# Reading the interface of a glutaredoxin minibinder

A tryptophan sits in a surface loop of a bacterial glutaredoxin, between a glutamine and a proline. This loop and the helices and strands near it form the target site for an 87-residue helical minibinder.

Target sequence: MDEATRARIEDLVKNNTVMLFMKGTPSFPMCGFSGRAVQVLKACGVDPKAIGSVNVLEDDAVRQGIKDYSQWPTIPQLYVKGEFIGGSDIMMEMYEAGELQKLLA

Starting binder sequence: SVRRLFERAARFGEEAIRALARERPELGDVHAHLEEIAEFIREALRTGHRSAARIRLALRELLLRVLKFSGDPELRRRIRRMLRRLR

Predicted starting complex, target first:
């Protein structure tokens, strides 16, 4: 991963309280896993317009780079307050336990 | 030991993936996604280049995904038991 891509990813995760790397956008998810991640965030009370996001289908450098940056093999990927949280199934599990709601408070 | 737990969970995860593939062969995208996660886990355990926290999360993601799509009550029970050990 080149330094420009790493710097961009770092900026995105540090400057967005909720940052989601996904297929599509929060308004128009293009994969069921990405759509589920958005729905979980909405269920936690996050305004969809407040979700920082990158559509990795339009940015192959970030698509490949975020997997290396996070050491995580799949999309979507959620960051909250600069910290890596996980993908859609981890998000759902945390939501069901009330843990994601606390993290987002 | 945590290493032995992760190795046991990974072997069970591979078994669970194969079982889901037999149960739900039509879910090609899900199977491809699961194989990506399984490969990440295999490499992480082989090399030791990933933190325990990351391996635990990957194992949980894999098992949660199979749990979501499998209707086999016995497999689901075994997955839930393993997920408790991976907390």
């Amino acid at each position: 991963m080149d330094e420009a891509t790493r710097a961009r990813i770092e900026d995105l995760v540090k400057n967005n309280t909720v940052m989601l790397f996904m297929k599509g956008t929060p308004s128009f998810p293009m994969c069921g896993f990405s759509g589920r991640a958005v729905q979980v965030l909405k269920a936690c009370g996050v305004d969809p317009k407040a979700i920082g996001s990158v559509n990795v289908l339009e940015d192959d450098a970030v698509r490949q780079g975020i997997k290396d940056y996070s050491q995580w093999p799949t999309i979507p990927q959620l960051y909250v307050k600069g910290e890596f949280i996980g993908g859609s199934d981890i998000m759902m599990e945390m939501y069901e336990a009330g843990e994601l709601q606390k993290l987002l408070a | 030991s945590v290493r032995r737990l992760f190795e046991r969970a990974a072997r069970f995860g591979e078994e669970a993936i194969r079982a889901l593939a037999r149960e739900r062969p039509e879910l090609g995208d899900v199977h491809a996604h699961l194989e990506e996660i399984a490969e990440f886990i295999r490499e992480a355990l082989r090399t030791g280049h990933r933190s325990a926290a990351r391996i635990r999360l990957a194992l949980r993601e894999l098992l949660l995904r199979v749990l979501k799509f499998s209707g086999d009550p016995e497999l689901r029970r075994r997955i839930r038991r393993m997920l408790r050990r991976l907390r």

The binder's second helix lies along target Phe33, Pro73 and Thr74, while its third crosses target Trp72, Asp89 and Ile90. Each variant is compared with its parent, the best design so far. All structures and effects come from computational prediction, and binding has not been measured.

## 1. K68I

What happens when K68I removes a charge from the third helix? Predicted binding is weaker, so the parent stays. Binder Lys68 lies near the similarly charged target Arg36, yet the isoleucine variant cannot be placed reliably on the target. The contacts leave this loss unexplained.

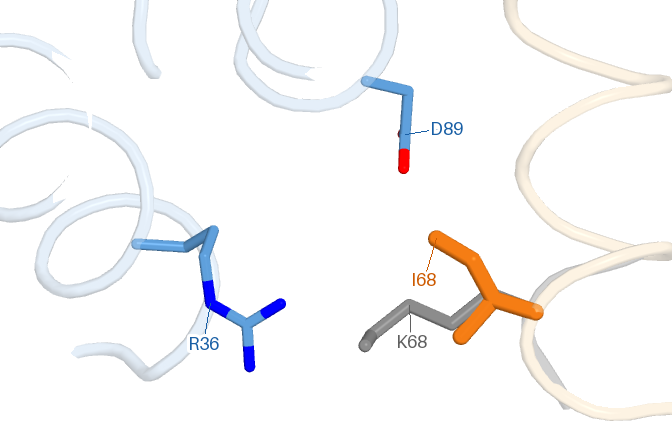
K68I is shown with the old side chain in gray, the new one in orange, and target Arg36 and Asp89 in blue. Throughout, dashed lines are the polar contacts of just the one model drawn; the description keeps to bonds found in a majority of the models.

## 2. R65I

How does R65I, one turn earlier, fare? Predicted binding is far stronger, and this variant becomes the parent. Isoleucine gives up the arginine's hydrogen bond to target Ser88 and salt bridge to Asp89, but still rests against Phe33 and Asp89.

Binder Lys68 takes over the salt bridge, while binder Glu36 and Glu61 gain contact with target Thr74 and Gly87, respectively. A compact hydrophobic residue may suit the aromatic neighbor and let both helices settle closer.

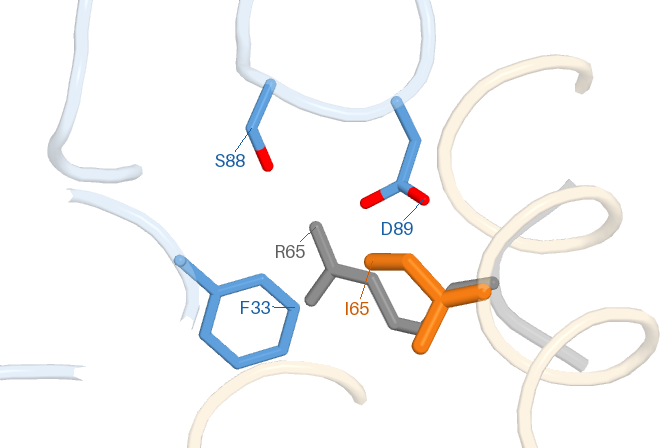
R65I is shown with target Phe33, Ser88 and Asp89.

## 3. H49E and R50I

What do H49E and R50I do in the loop between these helices? Together they strengthen predicted binding, and both are carried forward. Binder Glu49 grazes target Gln71, where histidine had no steady contact. Binder Ile50 keeps the arginine's contact with Gln71 without its hydrogen bond, and binder Leu57 now reaches target Phe84. Neither mutation can be credited alone.

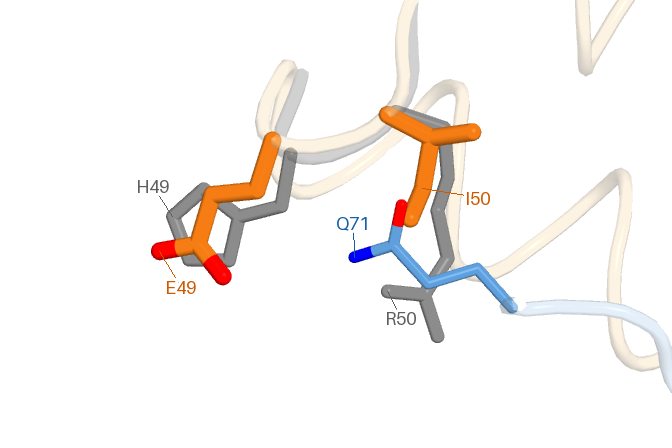
H49E and R50I appear with target Gln71.

## 4. E36H

Does E36H in the second helix make a difference? Predicted binding is essentially unchanged, and the parent is kept. Binder Glu36 forms a salt bridge with target Lys67 and touches Thr74, whereas histidine only skims Pro73 and Thr74. Binder Leu64 also loses target Ile90. The salt bridge seems to add little, as is common for charge pairs exposed to water.

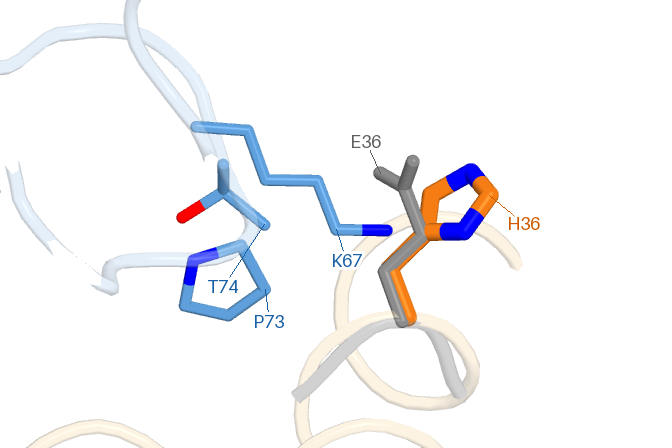
E36H is shown with target Lys67, Pro73 and Thr74.

## 5. R54I

What follows from R54I, early in the third helix? Predicted binding is far weaker, so arginine stays. Binder Arg54 hydrogen bonds to the backbone of target Ser70 and lies against Trp72 and Phe84. Isoleucine retains only Phe84, which binder Leu57 no longer reaches. Arginine probably fits because it can cover aromatic rings while donating a hydrogen bond.

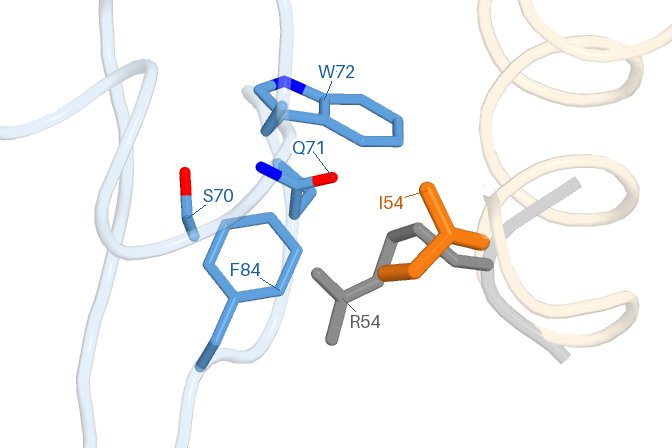
R54I is shown with target Ser70, Gln71, Trp72 and Phe84.

## 6. R54V

And what about R54V at the same position? Again predicted binding is much weaker, and the parent stands. Valine loses the backbone bond and target Phe84, only brushing Gln71 and Trp72. Binder Leu57 and Ala58 also lose target Phe84 and Trp72, respectively. Short, branched side chains appear to lack both the reach and the polar tip needed here.

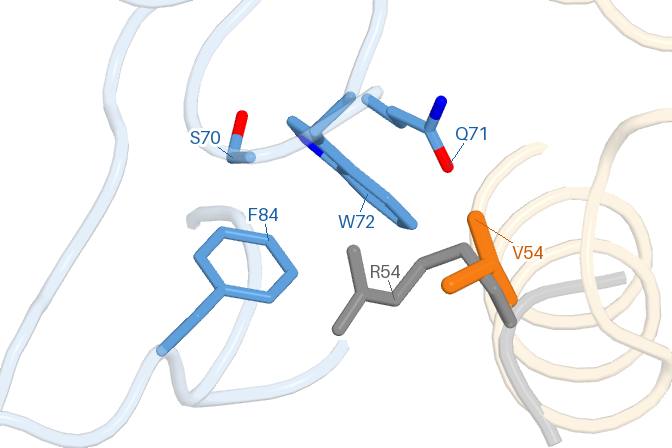
R54V appears with target Ser70, Gln71, Trp72 and Phe84.

## 7. L64N

How does the third helix respond to L64N? The variant is predicted to bind more weakly and is set aside. Binder Leu64 nestles against target Asp89, Ile90 and Glu93. Asparagine trades this for a hydrogen bond to Glu93, and binder Leu57 loses target Phe84. A bond that competes with water probably cannot repay the lost packing.

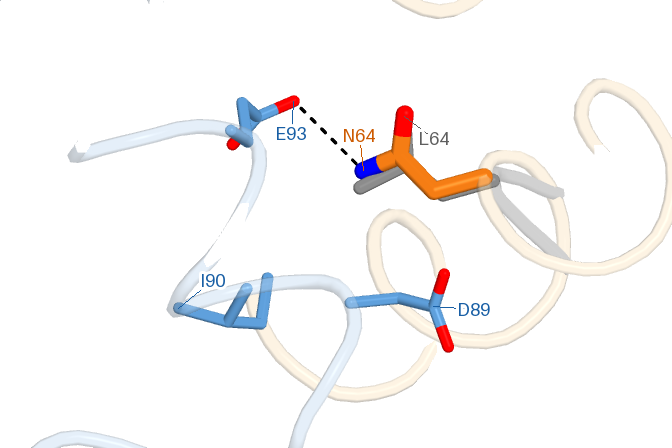
L64N is shown with target Asp89, Ile90 and Glu93.

## 8. H33S

What is the effect of H33S in the second helix? Predicted binding weakens sharply, so histidine remains. Its ring lies against target Phe33 and Thr74, which serine scarcely reaches. Binder Glu36 also loses target Thr74, and binder Glu61 loses its contact with target Gly87 and its backbone bond to Asp89. The ring may fill a space that helps seat both helices.

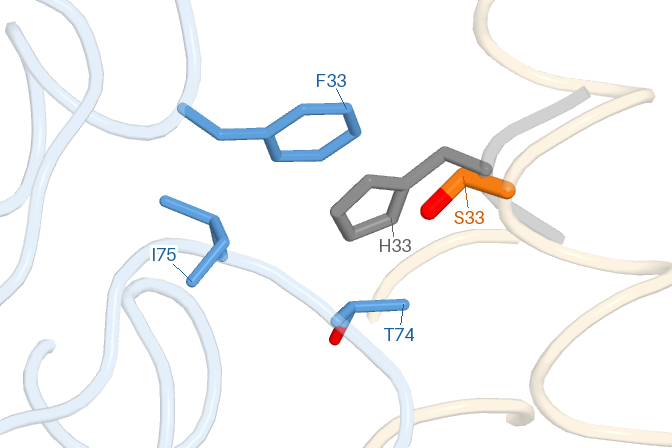
Binder H33S is shown with target Phe33, Thr74 and Ile75.

## 9. F40W and E61H

What if F40W and E61H alter both helices at once? Predicted binding is far weaker, and neither is kept. Binder Trp40 touches target Gln71 and Pro73 just as phenylalanine does. Binder His61 still meets target Trp72, Gly87 and Ile90, but lacks the glutamate's hydrogen bonds to the Asp89 and Ile90 backbone.

Binder Leu57 and Leu64 also lose target Phe84 and Ile90, respectively. The missing bonds are a plausible cause, though this variant alone cannot separate the mutations.

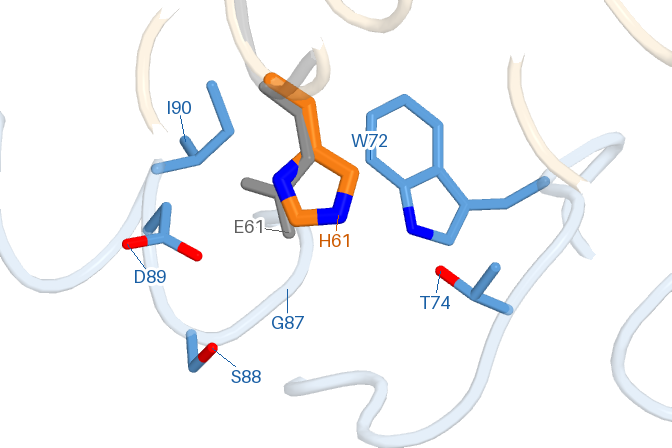
E61H is shown with target Trp72, Thr74, Gly87, Ser88, Asp89 and Ile90.

## 10. L57V

Where does L57V, in the third helix, lead? It leads to much weaker predicted binding, and leucine is retained. Binder Leu57 spans target Trp72, Phe84 and Ile90, while valine misses Phe84. Binder Arg54 gains a backbone bond to target Gln71, but binder Glu61 loses its bond to target Asp89. This hydrophobic patch seems to demand length as well as nonpolar character.

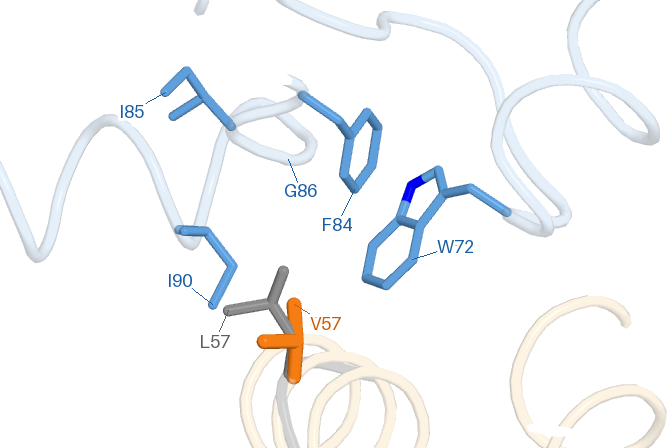
L57V appears with target Trp72, Phe84, Ile85, Gly86 and Ile90.

## 11. R60E

What does reversing a third-helix charge with R60E do? Predicted binding is weaker, so the parent stays. Binder Arg60 forms a salt bridge with target Glu93, whereas glutamate only grazes Ile90. Binder Arg87 pairs with target Glu93 instead, apparently without making up the loss.

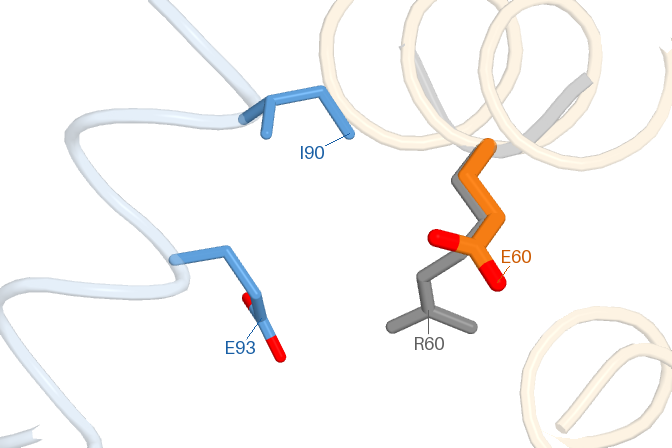
R60E is shown with target Ile90 and Glu93.

## 12. F40W

How does F40W behave on its own? Predicted binding is about the same, and phenylalanine stays. Either ring rests on target Gln71 and Pro73, so the larger one finds no new partner. This points to E61H as the likely source of the loss in variant 9.

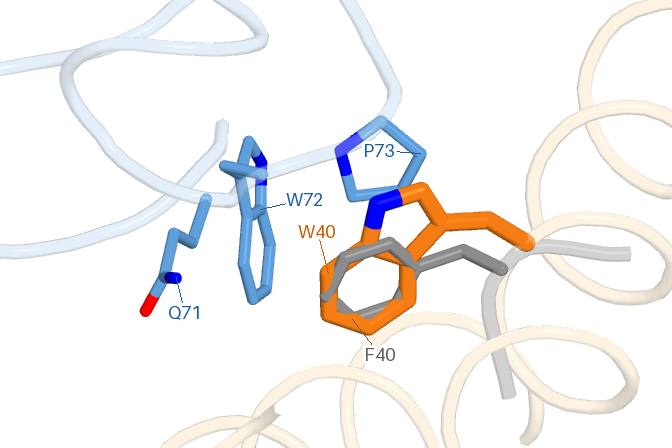
F40W is shown with target Gln71, Trp72 and Pro73.

## 13. K68R

What comes of K68R, which exchanges one positive side chain for another? Predicted binding is stronger, making this the new parent. Binder Arg68 keeps the salt bridge to target Asp89 and now lies against target Arg36, despite their shared charge. Flat arginine tips can stack, which may help here. Binder Glu61 also gains a hydrogen bond to the backbone of target Ser88.

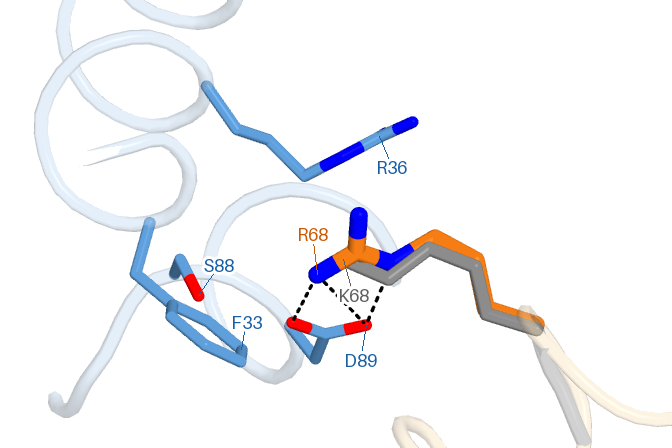
K68R appears with target Phe33, Arg36, Ser88 and Asp89.

## 14. R60E

What does R60E do in this new parent? Predicted binding holds roughly level, and the mutation is not adopted. As before, the salt bridge to target Glu93 gives way to a faint contact with Ile90. Binder Arg68 may make the interface more tolerant, but the local contacts do not explain the different outcome.

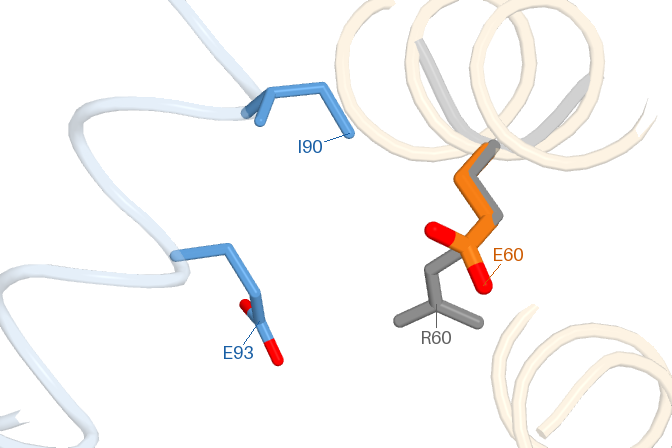
R60E is drawn with target Ile90 and Glu93.

## 15. E61K

How does E61K fare, placing a positive charge near target Asp89? Predicted binding is far weaker, so glutamate stays. The lysine variant yields no dependable arrangement of the complex.

In the parent, binder Glu61 hydrogen bonds to the backbone of target Ser88, Asp89 and Ile90, at the start of a helix. Exposed amide groups there favor a negative acceptor, which probably outweighs repulsion from Asp89. Neither lysine nor histidine offers that chemistry.

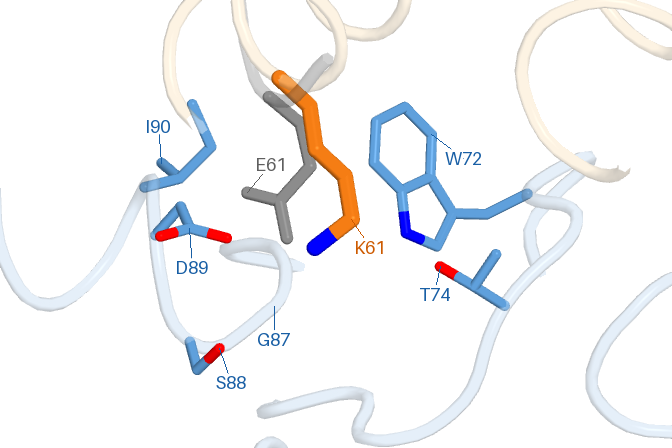
E61K is shown with target Trp72, Thr74, Gly87, Ser88, Asp89 and Ile90.

## 16. V30R

Does V30R in the second helix shift the balance? Predicted binding hardly moves, and valine is kept. Both side chains touch target Phe33, perhaps because arginine's hydrocarbon stem can stand in for valine.

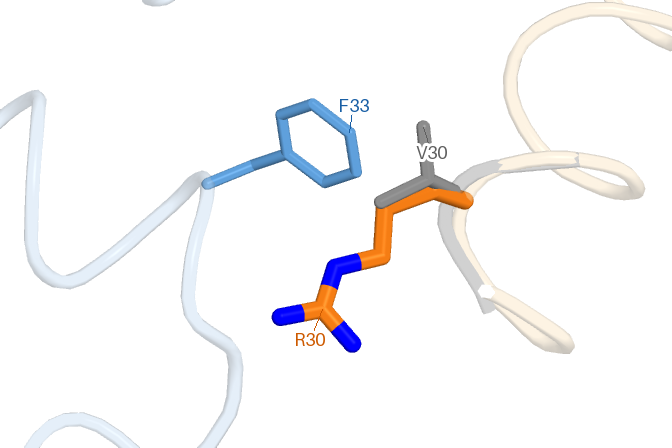
V30R is shown with target Phe33.

## What this target wants from a binder

The best design is variant 13, which carries H49E, R50I, R65I and K68R. Its interface is modelled with confidence, and its predicted binding is far stronger than that of the start.

Final binder sequence: SVRRLFERAARFGEEAIRALARERPELGDVHAHLEEIAEFIREALRTGEISAARIRLALRELLLIVLRFSGDPELRRRIRRMLRRLR

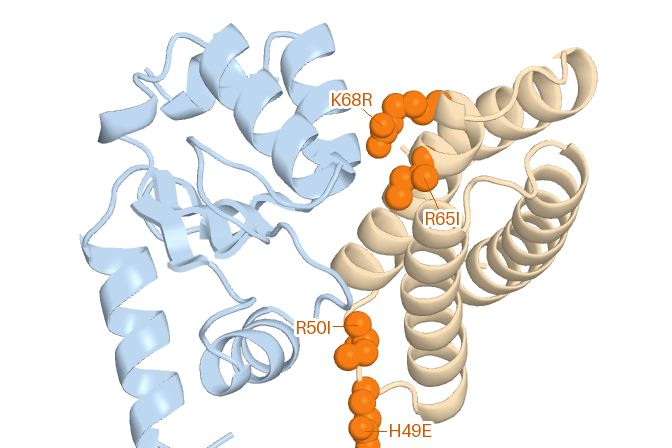
The final complex shows the target in pale blue and the binder in pale orange, with side chains that differ from the start as orange spheres.

The predictions favor a third helix built around binder Arg54, Leu57 and Glu61, all touching target Trp72. Position 54 needs a long hydrogen bond donor, position 57 a hydrophobic residue that reaches target Phe84, and position 61 a carboxylate for the backbone of target Ser88 to Ile90. On the second helix, binder His33 supplies a ring against target Phe33 and Thr74.

Around this core, the predictions prefer binder Leu64 and Ile65 for nonpolar packing, Arg68 beside target Asp89, and Glu49 with Ile50 in the loop. Binder positions 30, 36 and 40 tolerate the mutations tried, while the value of Arg60 depends on the parent.

The changes they disfavor are shortening binder residues 33, 54 or 57, replacing Glu61, putting asparagine at 64, and putting isoleucine at 68.